User: What surface does the binder cover on this target, a bacterial HicB-like antitoxin domain?

Target: MTKPKGKRKQRVRKIVTKYTVLIERDEETGQYCVSVPALPGCFTYGDTLEEAITNAEECIRGFLEASQKVGLPIPIEIELPVEALVIDE

Starting binder, a 91-residue minibinder: QSLAELAAEYTHNNAKYVIIGLVVQIKQIQGERSKKLLKKRTKKFLDENKDLLKENYDSEDAEELIKKGYKAIDKGDAKLFEKTYKKLLSQ

Backbone model:
Amino acid sequence: MTKPKGKRKQRVRKIVTKYTVLIERDEETGQYCVSVPALPGCFTYGDTLEEAITNAEECIRGFLEASQKVGLPIPIEIELPVEALVIDE
Amino acid sequence: QSLAELAAEYTHNNAKYVIIGLVVQIKQIQGERSKKLLKKRTKKFLDENKDLLKENYDSEDAEELIKKGYKAIDKGDAKLFEKTYKKLLSQ
């Protein structure tokens, strides 16, 4: 449990989290647009669905790593099971 | 710590997330068609968040970040506002 004295090399941790992504196809270009509601500044495009998903992973990773570097909390997305009553007159 | 202080911290963190988002998007800009869509979307993102930045930072610093941010989006070069965004992210 003890850390070495003196200056330490950066400790690397793997963060595993899940984010909802929204995928839309741009009609003019045919590109797939991916956005991440929990991370509003995180969006990307790809010529194929696979490319767009890969680019989205990269975008999310960059956002999380930058957030950690400046000491910001990581936005957390959870699934909340909610039952709503629809009131019909 | 008061509710007003907690709310101010929350909105300040959101201003930092905006700056991080800008940096991430500007670094992502590539390819002619991809660059055009990313630039348009990133400009819209900055447009939508200018007031948040102005509310959470000194007016001169916020105006500089916004102005250089648009230029950095147009050029696809985050270094054009690196000194400014690093200053604000450190606050």

Expert: It covers a strand carrying target Phe43, Thr44 and Tyr45, a helical face around Phe63, and a loop bearing Leu72. Nothing here is measured: structures and binding effects all come from a model.

User: Each round edits the best binder so far, the parent sequence. Does Gln28Arg + Arg33Val improve predicted binding? Gln28 hydrogen-bonds to target Thr44 and the Phe43 backbone; loop residue Arg33 has no stable contact.

Expert: No, a large regression is predicted. Arg28 forms a salt bridge with target Glu58, and Val33 meets target Tyr45. Both glutamine hydrogen bonds disappear, which may outweigh the new charge pair.

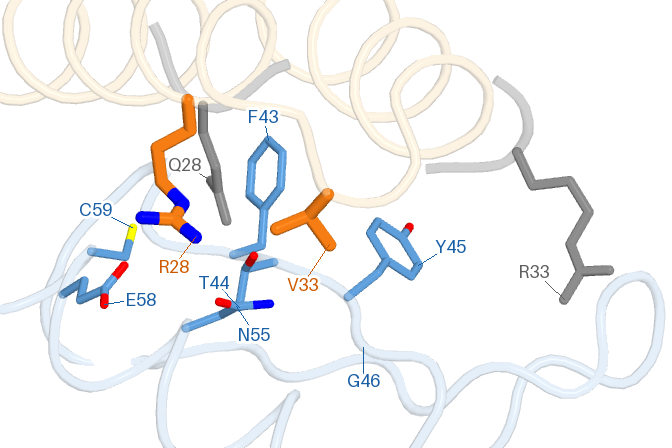
Gln28Arg + Arg33Val near target Phe43, Thr44, Tyr45 and Glu58, with old side chains gray, new ones orange and target residues blue. Throughout, dashed lines are the polar contacts of just the one model drawn; a bond that most other predictions lack is treated as absent in the text.

User: Which is predicted to bind more tightly, Gln25Phe + Arg33Glu or the parent? Gln25, in the first helix, hydrogen-bonds to the backbone of target Gly41 and Phe43; Arg33 is uninvolved.

Expert: The parent, by a wide predicted margin. The variant cannot be placed reliably on the target. Phenylalanine's inability to make those hydrogen bonds is a plausible cause.

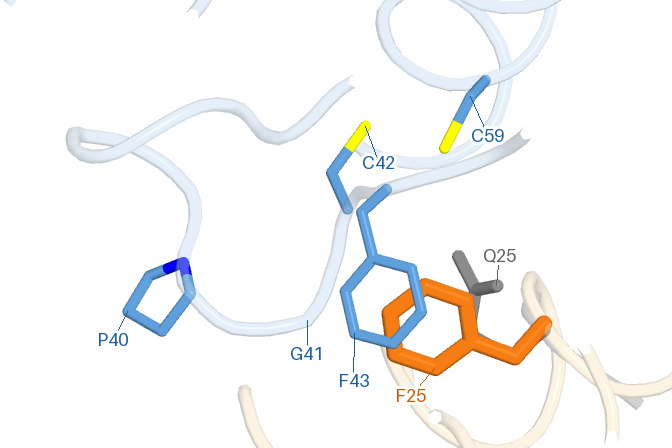
Gln25Phe beside target Gly41, Cys42 and Phe43.

User: Is Ile20Val + Leu37Met likely to hurt? Ile20 rests against target Phe63, Ala66 and Ser67, and Leu37 against target Thr29 and Tyr45.

Expert: No, the predicted interaction stays about the same, and the parent stays. Val20 keeps only target Phe63, while Met37 adds target Asp26. Both remain hydrophobic, which may explain the tolerance.

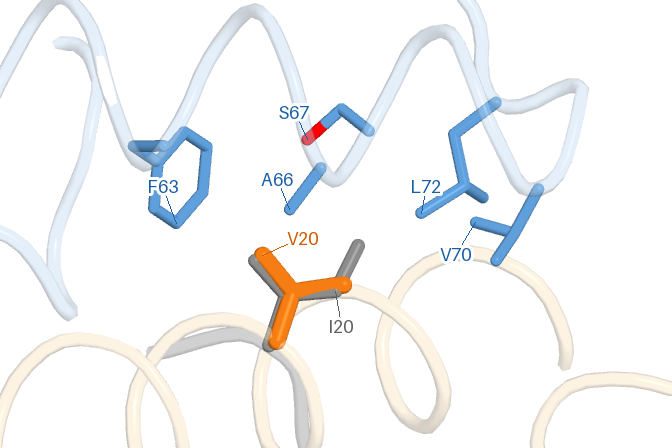
Ile20Val facing target Phe63, Ala66 and Ser67.

User: Would Gly21Arg + Thr42Phe give me a better binder? Gly21 grazes target Gly41 and Phe63, and Thr42 grazes target Phe43.

Expert: No, a much worse one is expected. No dependable bound arrangement emerges. Either bulky side chain could crowd a close approach between the proteins.

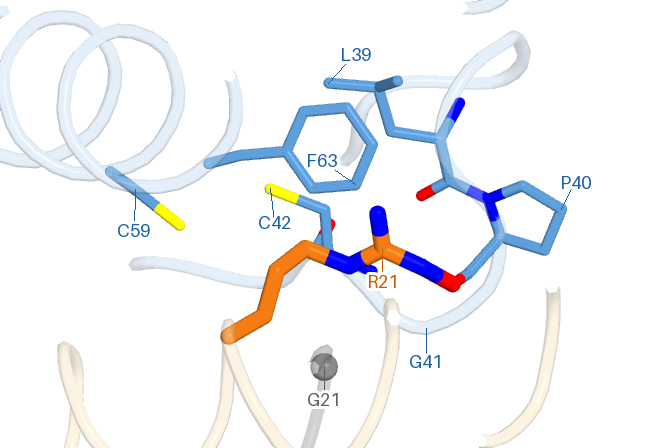
Gly21Arg near target Gly41, Cys42 and Phe63.

User: Does Leu37Pro + Leu53Ile retain, exceed or fall short of the parent's modelled binding? Both sit in the second helix, Leu37 against target Thr29 and Tyr45, Leu53 off the interface.

Expert: It exceeds it in the prediction and becomes the parent sequence. Pro37 touches only target Tyr45, and Ile53 makes no lasting contact. The contacts don't explain the gain, though proline might stiffen the start of the helix.

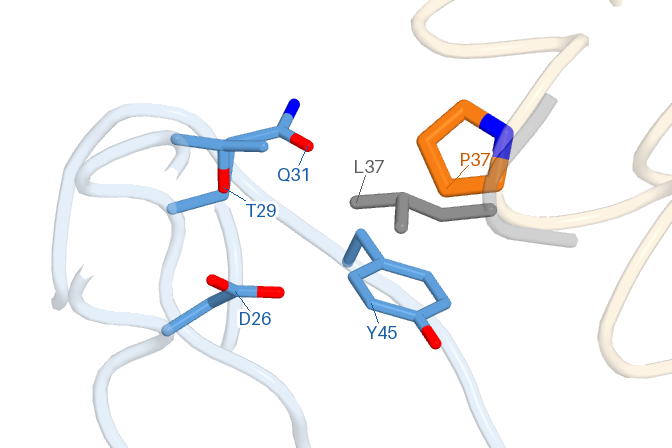
Leu37Pro near target Thr29 and Tyr45.

User: How would you classify binding with Asn13Phe + Gln28Tyr? Asn13 lies against target Leu72, and Gln28 bonds to target Phe43 and Thr44.

Expert: Decreased, by prediction. Phe13 adds target Pro73, and Tyr28 hydrogen-bonds to target Asn55 and the Tyr45 backbone. These new contacts may not replace glutamine's original bonds.

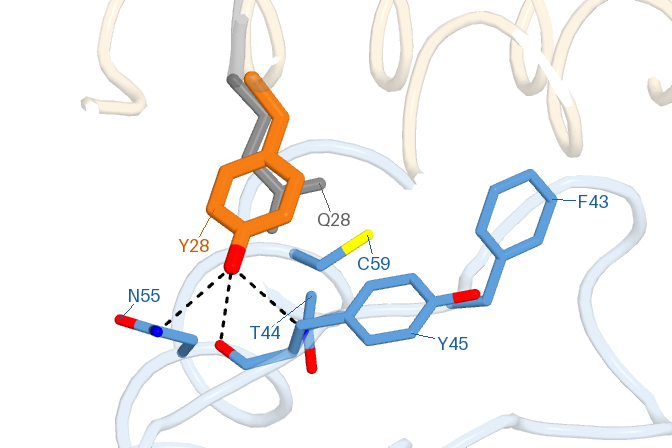
Gln28Tyr among target Thr44, Tyr45 and Asn55.

User: Is Arg33Val + Phe45Tyr an improvement? Arg33 has no regular partner; binder Phe45 covers target Pro40, Gly41 and Phe43.

Expert: Yes, a predicted improvement, and both substitutions enter the parent sequence. Val33 brushes target Thr44, Tyr45 and Asn55, while binder Tyr45 keeps target Gly41 and Phe43. A compact hydrophobic loop residue may help, but neither change is isolated. Val33's presence here also points to Arg28 as the first round's problem.

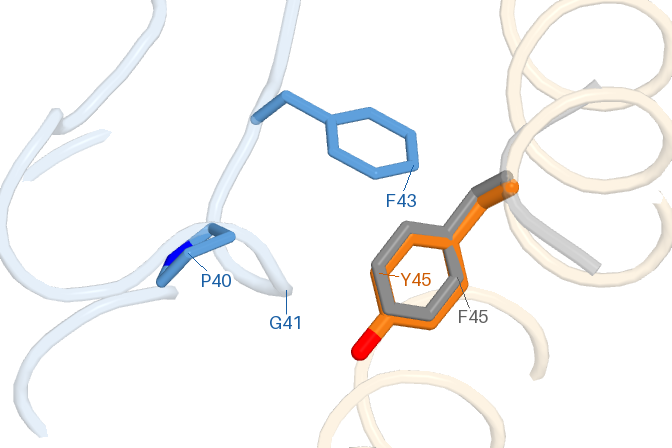
Phe45Tyr over target Pro40, Gly41 and Phe43.

User: Which is expected to bind tighter, Leu38Tyr + Arg41His or this parent? Both old residues contact target Phe43 and Tyr45, and Arg41 now hydrogen-bonds to the target Val34 backbone.

Expert: The parent is predicted to be far tighter. Tyr38 shifts to target Thr44 and Tyr45, and His41 keeps only target Phe43. Binder Gln25 and Gln28 both lose their bonds to the target Phe43 backbone, suggesting a disturbed fit along the strand.

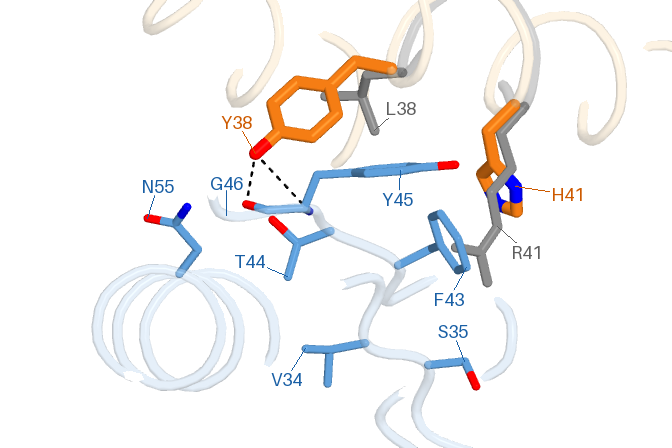
Leu38Tyr + Arg41His around target Val34, Phe43 and Tyr45.

User: Will Glu32Gly + Tyr45Phe hurt? Loop residue Glu32 has no stable contact, and binder Tyr45 lies on target Gly41 and Phe43.

Expert: No, modelled binding is about level, so the parent is kept. Gly32 stays uninvolved and binder Phe45 holds the same contacts, so the hydroxyl looks dispensable.

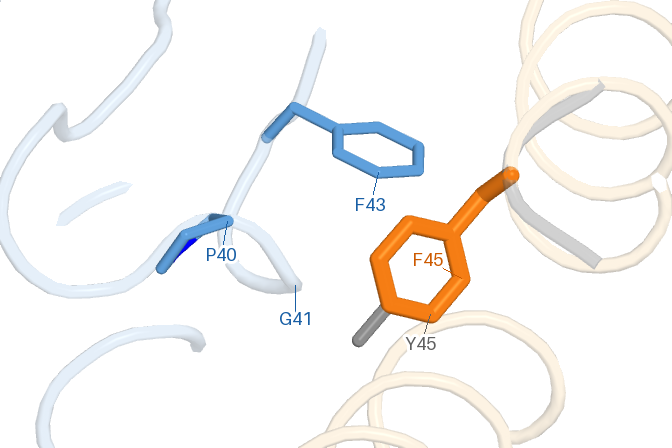
Tyr45Phe beside target Gly41 and Phe43.

User: Would Gln28Arg + Ser34Arg make a better binder? Gln28 bonds to target Phe43 and Thr44; Ser34 bonds to target Gln31 and touches target Tyr45.

Expert: No, a worse one is predicted. The arginines form salt bridges with target Glu58 and Asp47, respectively. However, the bonds to target Phe43 and Gln31 vanish, and binder Val24 leaves target Cys59 and Phe63. Charge pairing apparently fails to compensate.

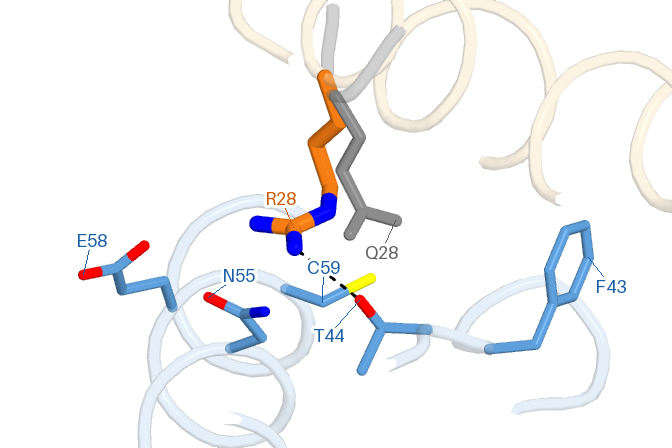
Gln28Arg near target Phe43, Thr44 and Glu58.

User: Does Gln28Arg + Lys36Glu match the parent? Gln28 holds the same strand bonds, and Lys36 has no steady partner.

Expert: It falls short in the prediction. Arg28 again reaches target Glu58 while losing the target Phe43 bond, and binder Val24 again disengages. With Glu36 making no contact, arginine is the likelier cause.

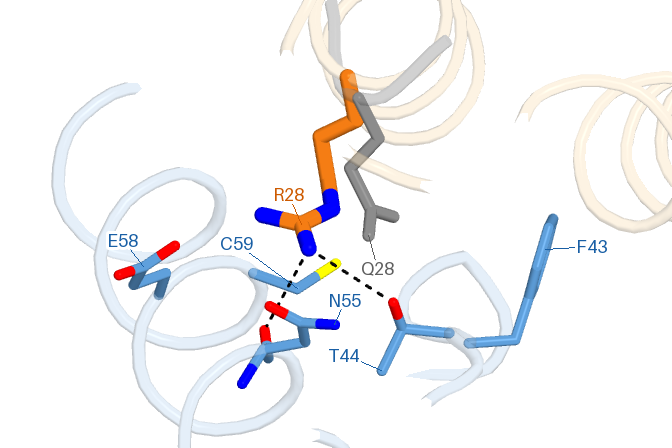
Gln28Arg with target Phe43, Glu58 and Cys59.

User: How does Gly21Thr + Val33Gly affect binding? Gly21 skims target Gly41 and Phe63; Val33 skims target Thr44, Tyr45 and Asn55.

Expert: Predicted binding decreases. Thr21 presses on target Gly41 and Phe63, Gly33 loses contact, and binder Val24 leaves target Cys59. Crowding at position 21 or a looser loop could be responsible.

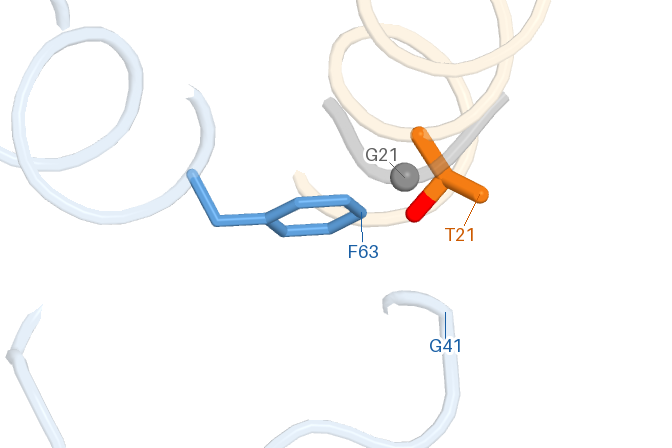
Gly21Thr against target Gly41 and Phe63.

User: Is Arg41Tyr + Tyr45Ile an improvement? Arg41 engages target Val34, Phe43 and Tyr45, while binder Tyr45 covers target Gly41 and Phe43.

Expert: No, a large predicted regression. Each new residue touches only target Phe43, and binder Gln28 loses its bond to that backbone. Losing both arginine's hydrogen bond and a flat ring at position 45 probably loosens this patch.

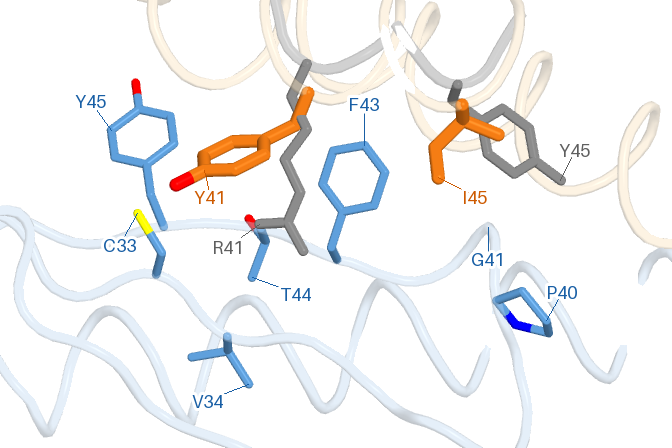
Arg41Tyr + Tyr45Ile near target Val34, Gly41 and Phe43.

User: Which has the stronger computed binding, Gly21Ala + Arg41Tyr or the parent? Gly21 just reaches target Gly41 and Phe63; Arg41 spans target Val34, Phe43 and Tyr45.

Expert: The parent, by prediction. Ala21 meets target Gly41, and Tyr41 again keeps only target Phe43. The missing arginine bond may matter, as may even a methyl group at position 21.

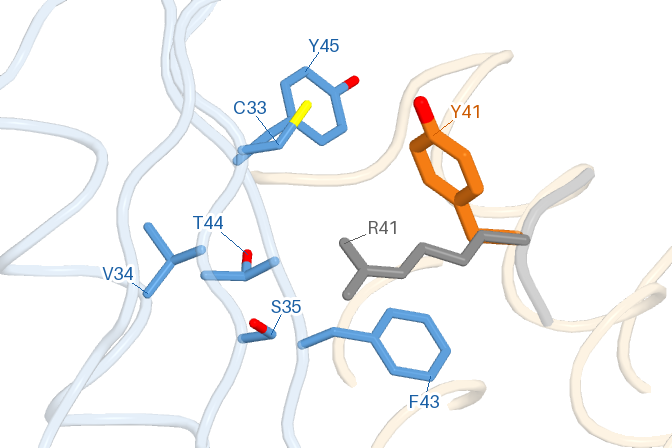
Arg41Tyr beside target Val34, Phe43 and Tyr45.

User: Is Arg41Phe + Leu89Thr likely to hurt? Arg41 has those same partners, and Leu89, in the fourth helix, grazes target Val70.

Expert: Yes, weaker binding is expected. Thr89 settles against target Val70, but Phe41 retains only target Phe43. A ring seems a poor substitute for arginine's long, hydrogen-donating side chain.

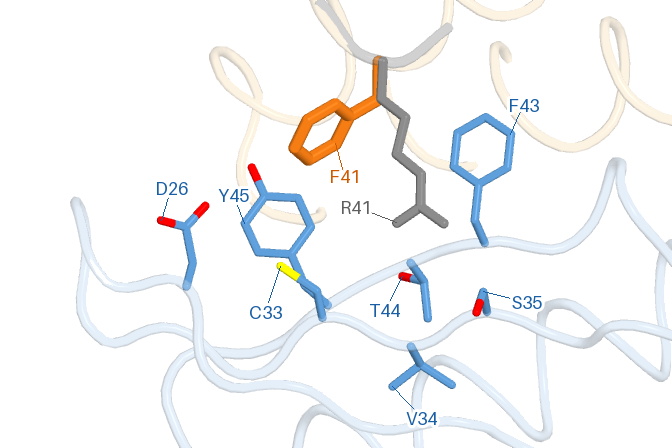
Arg41Phe near target Val34, Phe43 and Tyr45.

User: Would Ile20Thr + Pro37Asp give a better binder? Ile20 contacts target Phe63, Ala66 and Ser67, and Pro37 contacts target Tyr45.

Expert: No, a far worse one in the model. Thr20 loses target Ser67, while Asp37 stays against target Tyr45. Both put polar groups against nonpolar surfaces, probably at a cost in shedding water.

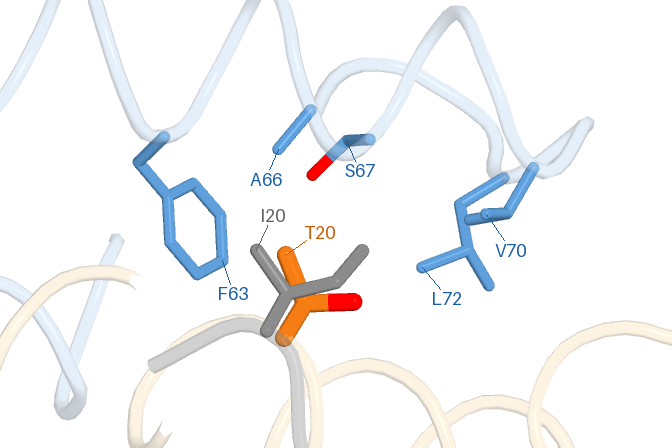
Ile20Thr facing target Phe63, Ala66 and Ser67.

User: Does Leu38Phe + Arg41Tyr retain the parent's predicted binding? Both old residues lie against target Phe43 and Tyr45, with Arg41 also bonding to target Val34.

Expert: It is predicted to fall far short. Phe38 trades target Phe43 for Thr44, as Tyr38 did, and Tyr41 keeps only target Phe43. A ring at position 38 may fit poorly, compounding the loss of arginine.

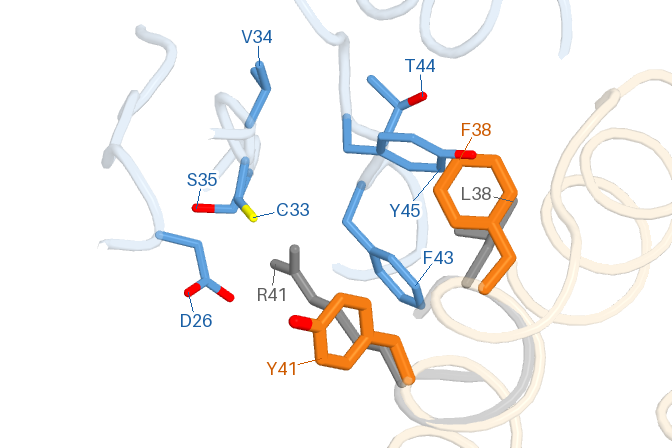
Leu38Phe + Arg41Tyr around target Phe43, Thr44 and Tyr45.

User: How would you classify Val24Phe + Gln25Val? Val24 sits on target Cys59 and Phe63; Gln25 bonds to the target Gly41 and Phe43 backbone.

Expert: Predicted binding is sharply decreased. Phe24 exchanges target Phe63 for Gly62, and Val25 touches target Phe43 without either hydrogen bond. Lost backbone pairing and excess bulk could both contribute.

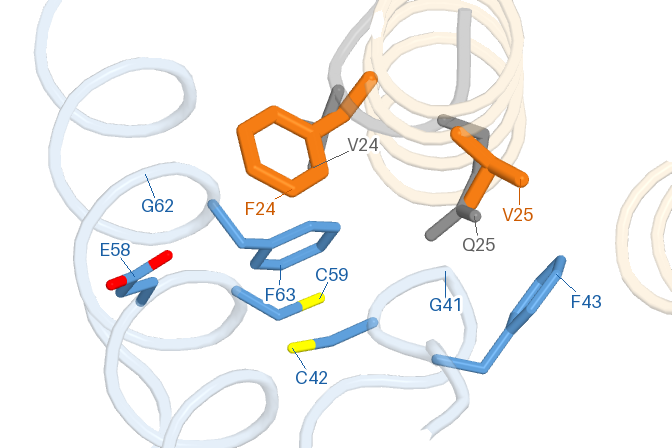
Val24Phe + Gln25Val near target Gly41, Phe43, Cys59 and Phe63.

User: Which design is best overall?

Expert: The parent carrying Arg33Val + Leu37Pro + Phe45Tyr + Leu53Ile, which is predicted to bind better than the start and has a confidently modelled interface.

Final binder: QSLAELAAEYTHNNAKYVIIGLVVQIKQIQGEVSKKPLKKRTKKYLDENKDLIKENYDSEDAEELIKKGYKAIDKGDAKLFEKTYKKLLSQ

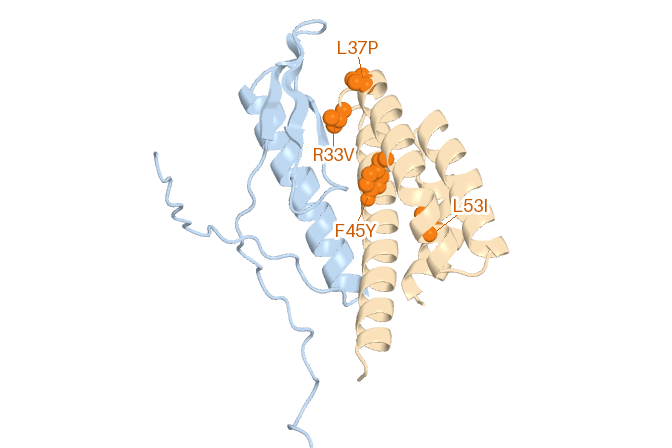
The final complex, with the target pale blue, the binder pale orange and side chains that differ from the start as orange spheres.

User: What does this target want from a binder?

Expert: The predictions favor hydrogen bonds to the target's backbone, surrounded by snug hydrophobic packing. Binder Gln25 and Gln28 supply those bonds around target Gly41 and Phe43, and binder Arg41 reaches target Val34.

Against the target helix, they favor isoleucine or valine at binder position 20, glycine at 21 and valine at 24, with binder Tyr17 lying on target Phe63 and Leu72. Around target Phe43 and Tyr45, they favor binder Val33, Pro37 and Leu38, plus tyrosine or phenylalanine at 45.

They disfavor trading the glutamines' bonds for salt bridges or hydrophobic bulk, enlarging position 21, placing rings at 38 or 41, and making 20 and 37 polar. Because substitutions came in pairs, each single-position preference remains an inference.